Researcher: The target is a CoA-binding protein: MIESGADLNGRAGRSAPAVAGDPTTEILKTGRTVAVVGLSSRPHRPSHGVAQYLQSAGYRVIPVNPAETEVLGQKCYARLEDIPEHVDIVDVFRRSEFVPEIVEAAIRIGARSVWMQEGVMHAEAAERGRGAGLVVIVNKCILKEHIKRFRLPAD

The starting nanobody, numbered sequentially, is: QWQLVESGGGLVQAGGSLRLSCTASGFILRLSLMGWYRQTAGNEREWVALIYLDVVPNYADSVKGRFTISRDNAKNTVYLQMNSLKPEDTAVYYCTASEGTSDVDYPEYWGQGTPVTVSS

Modeller: All structures and binding outcomes here are computed predictions, not measurements.

Researcher: The binder's Val56, in CDR2, rests against the target's Gly49, Gln52 and Tyr53. Does V56N weaken binding?

Modeller: Yes, predicted binding is far weaker, and no reliable pose emerges. A polar amide probably suits this patch poorly compared with valine's methyl groups. Val56 stays.

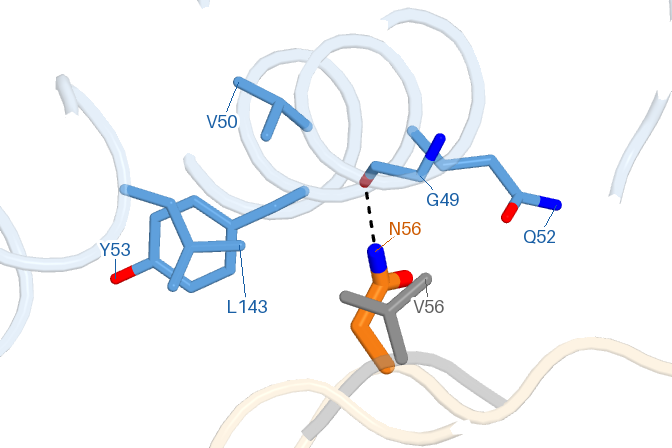
V56N beside target Gly49, Gln52 and Tyr53, with the old side chain gray, the new one orange and target residues blue. Here and below, any dashes link polar atoms that lie close in one sampled model; only those that persist from model to model count as bonds in the text.

Researcher: The binder's Tyr52, also in CDR2, touches target Pro46, Val50, Cys141 and Leu143. Is Y52W an improvement?

Modeller: No, a predicted regression, so it is dropped. Tryptophan trades Cys141 for target Gly49, while binder Val55 loses Leu143 and binder Asp105 loses its salt bridge to target Arg42. The larger ring may displace other parts of the interface.

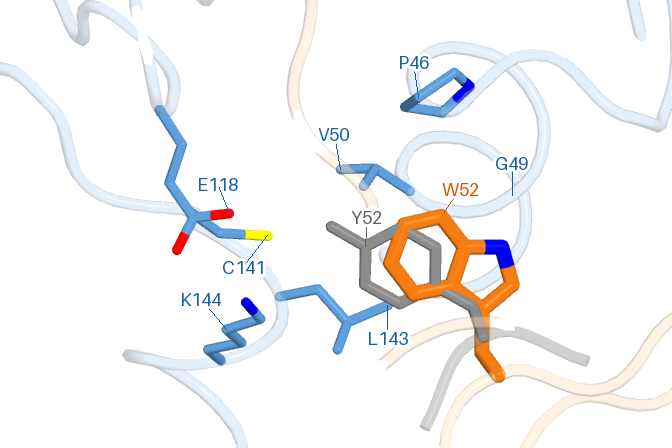
Y52W among target Pro46, Gly49, Val50, Cys141 and Leu143.

Researcher: How do Y52F, V56N and V104I together affect recognition? Binder Tyr52 and Val56 have the contacts just described, and Val104 in CDR3 only grazes target Arg45.

Modeller: Predicted recognition suffers greatly, and the starting design remains the running best. The pose is too uncertain to interpret. V56N did similar damage alone, so it could explain this, leaving the other swaps unjudged.

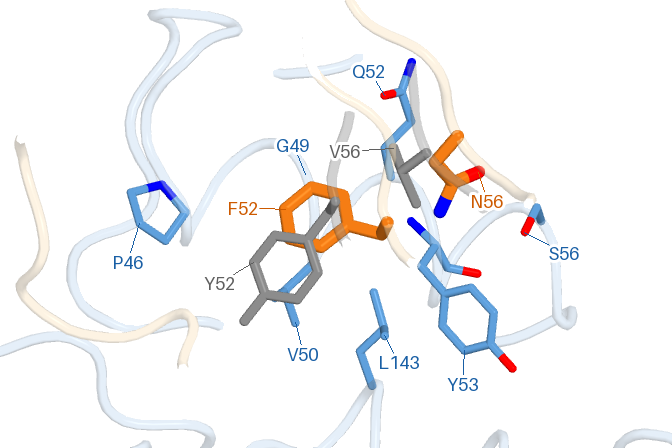
Y52F and V56N near target Pro46, Gly49, Gln52 and Tyr53.

Researcher: Consider L29H in CDR1 with T101L and D103E in CDR3. Binder Leu29 and Asp103 make no lasting contact, and Thr101 brushes target Pro46 and Glu118. Beneficial, detrimental or neutral?

Modeller: Beneficial in the prediction, and this variant becomes the running best. His29 makes no steady contact. Leu101 lies against target Cys141 and Lys144, and its backbone hydrogen-bonds to Glu118. Glu103 forms a salt bridge with target Arg45 and hydrogen bonds with the side chain and backbone of target Ser47. Glutamate's extra methylene plausibly supplies the reach, though the swaps arrive together and none can take sole credit.

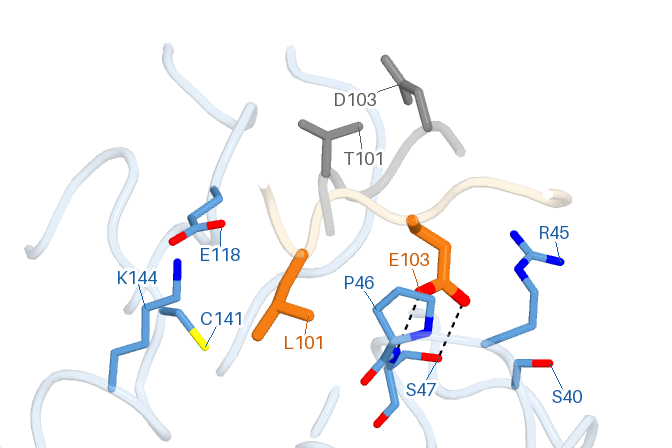
D103E and T101L near target Arg45, Ser47, Glu118 and Cys141, with the old binder laid onto the new pose.

Researcher: Binder Leu101 now meets target Glu118, Cys141 and Lys144. Does L101N outperform the running best?

Modeller: No, it is predicted to underperform, so leucine stays. Asparagine touches Glu118 but loses the backbone hydrogen bond and both other contacts. Binder Tyr52 and Asn58 also lose bonds to the target's backbone, suggesting that the amide seats this loop less well and disturbs CDR2.

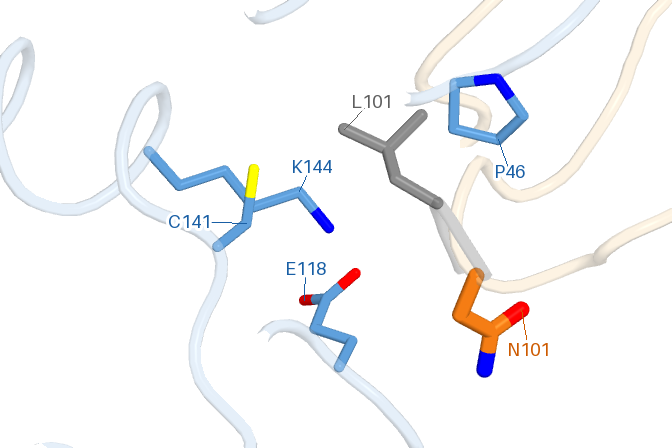
L101N beside target Glu118, Cys141 and Lys144.

Researcher: Gly100 in the binder's CDR3 hardly reaches target Glu118. Would you expect G100R to help engagement?

Modeller: Yes, it is predicted to help, and it joins the running best. Arginine settles against Glu118, and the backbone of binder Glu99 gains a hydrogen bond to target Lys144, although binder Val104 loses one to target Arg45. Added contact surface may be the reason. The opposite charges are compatible, but no salt bridge appears.

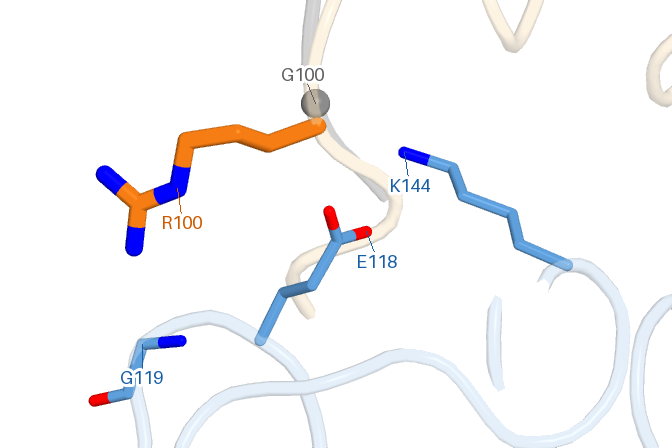
G100R near target Glu118, Gly119 and Lys144.

Researcher: Arg30 in the binder's CDR1 sits near another positive charge, target Arg151. Does R30E weaken binding?

Modeller: No, predicted binding is essentially unchanged, and Arg30 stays. Glutamate removes the like-charge pairing but finds no stable partner, so that repulsion probably costs little.

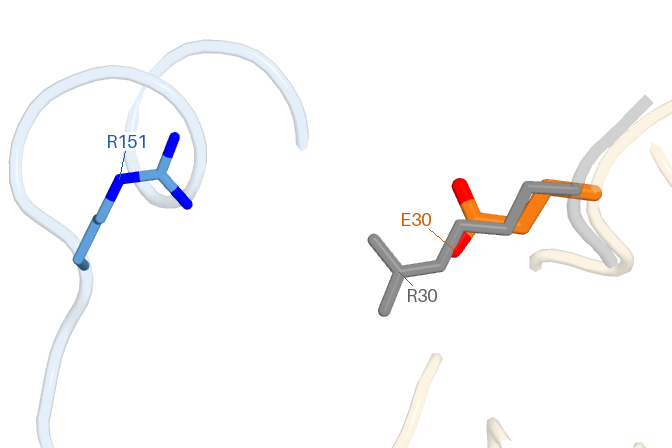
R30E near target Arg151.

Researcher: Is L101T an improvement? It restores the binder's threonine where leucine contacts target Glu118, Cys141 and Lys144.

Modeller: No, computed binding is neither better nor worse, so leucine is retained. Threonine keeps Cys141 and the backbone bond to Glu118, gives up Lys144, and adds another hydrogen bond to Glu118. Asparagine lost both retained contacts, so these may matter more than hydrophobicity itself. This also hints that T101L was not the main source of the earlier gain.

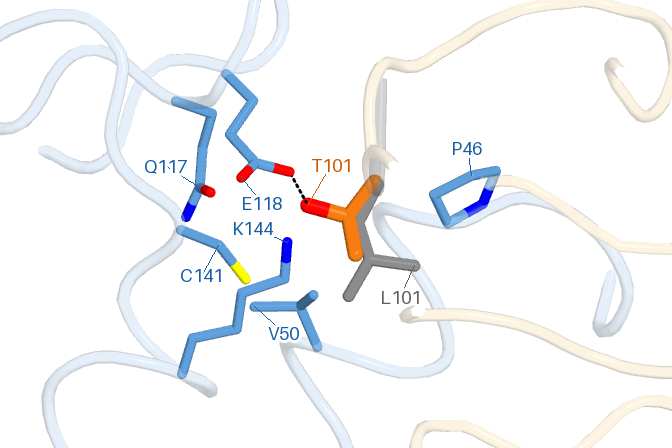
L101T beside target Glu118, Cys141 and Lys144.

Researcher: Binder Tyr52 now touches target Pro46 and Gly49 and hydrogen-bonds to the backbone of target His44 and Arg45. What does Y52F alone do to recognition?

Modeller: Predicted recognition improves, making this the running best. Phenylalanine gives up those hydrogen bonds and nestles against Arg45, Pro46 and Gly49. Perhaps the hydroxyl's bonds did not repay the cost of removing it from water; the contacts alone do not explain the gain.

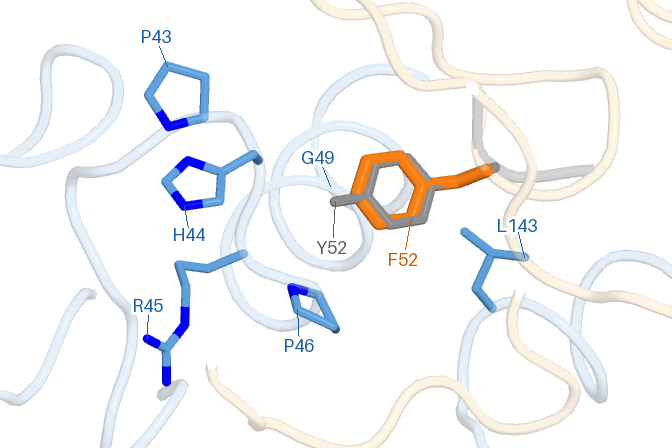
Y52F against target His44, Arg45, Pro46 and Gly49.

Researcher: Asp105 in the binder's CDR3 forms a salt bridge with target Arg45. Is D105S beneficial, detrimental or neutral?

Modeller: Detrimental, by prediction, so aspartate stays. Serine holds no persistent contact. The likely cost is the lost negative charge beside Arg45, even with binder Glu103 still present.

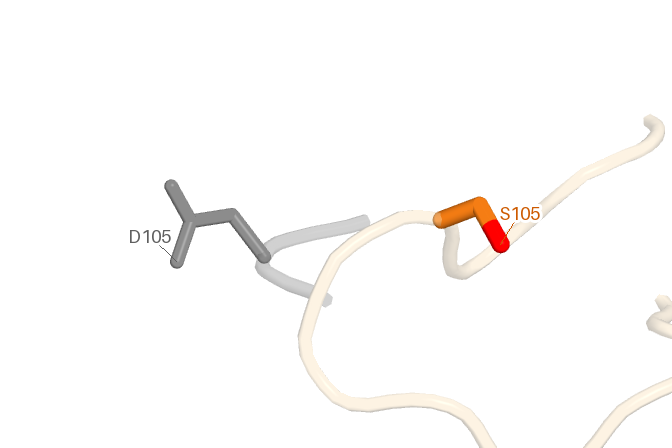
D105S with the old binder laid onto the new pose and no target residue close enough to draw.

Researcher: Binder Arg100 leans on target Glu118. Does R100P outperform the running best?

Modeller: No, it underperforms in the prediction and is set aside. Proline still touches Glu118, but the pose shifts. Binder Leu33 picks up target His44, Arg45 and Pro46, while binder Trp47 loses His44 and Phe52 loses Arg45. Proline's constrained backbone may redirect the loop.

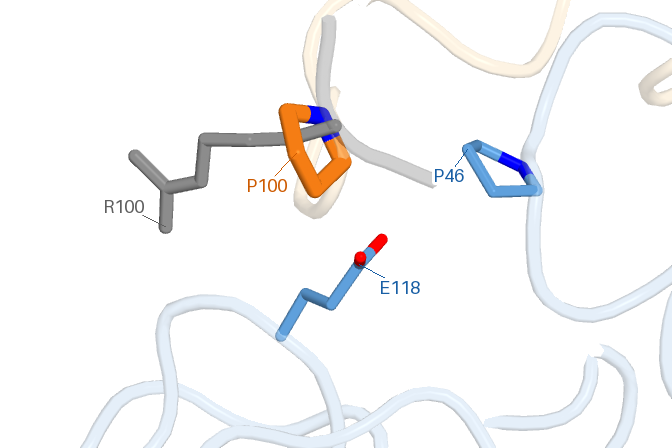
R100P near target Pro46 and Glu118, with the old binder laid onto the new pose.

Researcher: Binder Glu103 pairs with target Arg45 and hydrogen-bonds to Ser47. Would you expect E103P to help?

Modeller: No, it is expected to hinder engagement, so glutamate stays. Proline makes a backbone hydrogen bond to Arg45 and meets target Phe93, Arg94 and Val120. However, the Ser47 bonds disappear, as do both salt bridges to Arg45, including binder Asp105's. The new packing apparently cannot replace that polar network.

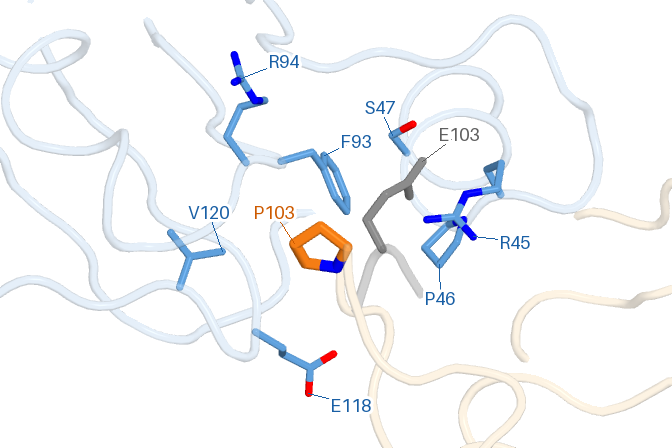
E103P among target Arg45, Ser47, Phe93, Arg94 and Val120.

Researcher: Do N58S, L101F and E103Q together weaken binding? Binder Asn58, in CDR2, hydrogen-bonds to target Pro43 and Gln52. Leu101 meets target Glu118, Cys141 and Lys144, and Glu103 holds target Arg45 and Ser47.

Modeller: Yes, modelled binding is far weaker, and none is kept. Ser58 retains Pro43 but loses Gln52. Phe101 exchanges Lys144 for target Pro46 and Val50, and Gln103 makes only a backbone hydrogen bond to Arg45. Losing the charge at 103 is a plausible contributor, but the three effects cannot be separated.

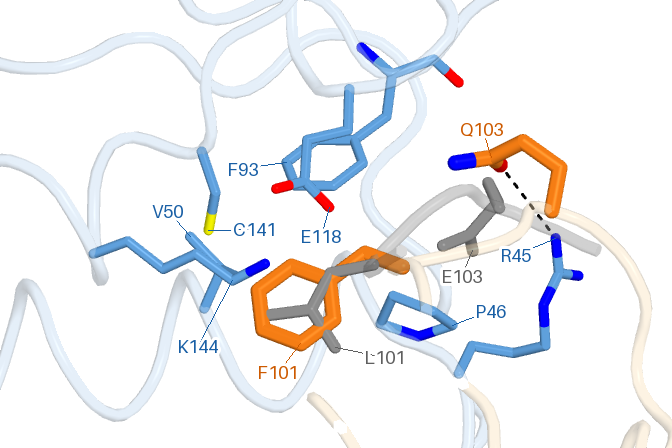
L101F and E103Q near target Arg45, Pro46, Val50, Glu118 and Cys141.

Researcher: In the binder's CDR2, Leu50 touches target His44, Phe52 touches target Arg45, Pro46 and Gly49, and Leu53 touches target Leu143. Is combining L50N, F52W and L53K an improvement?

Modeller: No, a large predicted regression, so the running best stands. Asn50 hydrogen-bonds to the His44 backbone, Trp52 trades Arg45 for Leu143, and Lys53 has no steady partner. Binder Val55 and Val56 also lose contacts. Replacing two leucines with polar residues may undo hydrophobic packing, and tryptophan was already unfavorable here, but the blame cannot be assigned to one swap.

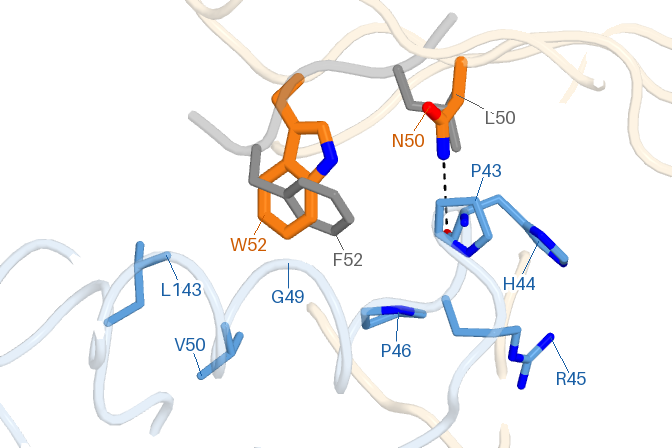
F52W and L50N near target His44, Pro46, Gly49 and Leu143.

Researcher: How do L53F, E99D and E103L affect recognition? Binder Leu53 touches target Leu143, the backbone of Glu99 in CDR3 bonds to target Lys144, and Glu103 engages target Arg45 and Ser47.

Modeller: Predicted recognition suffers greatly, and the variant is discarded. Phe53 spreads across target Leu143, Lys144 and Ile147, and Asp99 keeps the backbone bond. Leu103 leaves Arg45 and Ser47 for target Phe93, Arg94, Arg95 and Val120. The resemblance to E103P suggests that losing glutamate matters, though the other swaps may contribute.

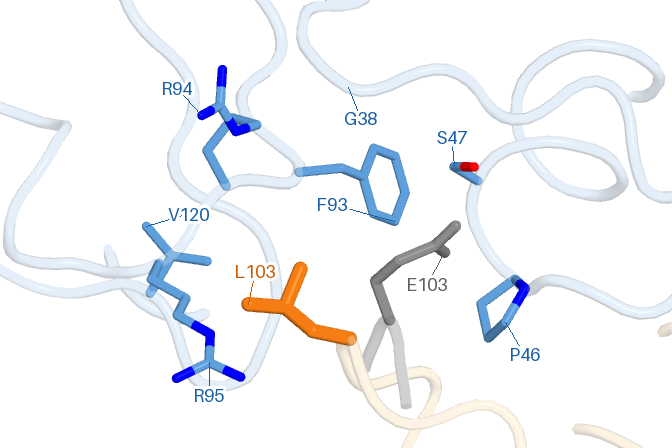
E103L near target Ser47, Phe93, Arg94, Arg95 and Val120.

Researcher: Which design is best overall?

Modeller: The one carrying L29H, Y52F, G100R, T101L and D103E, predicted to bind far better than the start, with a confidently modelled interface: QWQLVESGGGLVQAGGSLRLSCTASGFIHRLSLMGWYRQTAGNEREWVALIFLDVVPNYADSVKGRFTISRDNAKNTVYLQMNSLKPEDTAVYYCTASERLSEVDYPEYWGQGTPVTVSS

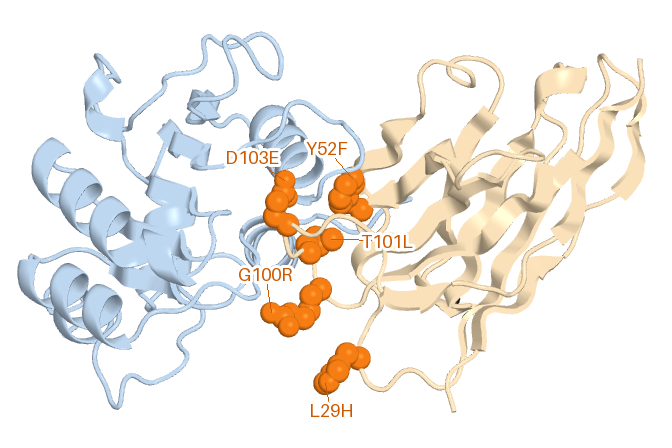
The final complex, with the target pale blue, the binder pale orange and side chains that differ from the start as orange spheres.

Researcher: What does this target want from a binder?

Modeller: In CDR3, the predictions favor acids around target Arg45: binder Glu103, which also reaches target Ser47, and Asp105. Beside target Glu118, they favor arginine at binder position 100 and leucine or threonine at 101.

In CDR2, they favor phenylalanine at 52 against target Pro46 and Gly49, and a small nonpolar valine at 56 against target Gln52 and Tyr53. Binder Leu50, Leu53 and Asn58 look worth keeping, though that evidence comes only from combined swaps.

They disfavor asparagine at binder positions 56 and 101, tryptophan at 52, proline at 100, and giving up the acid at 103 or 105, even where a replacement finds new packing.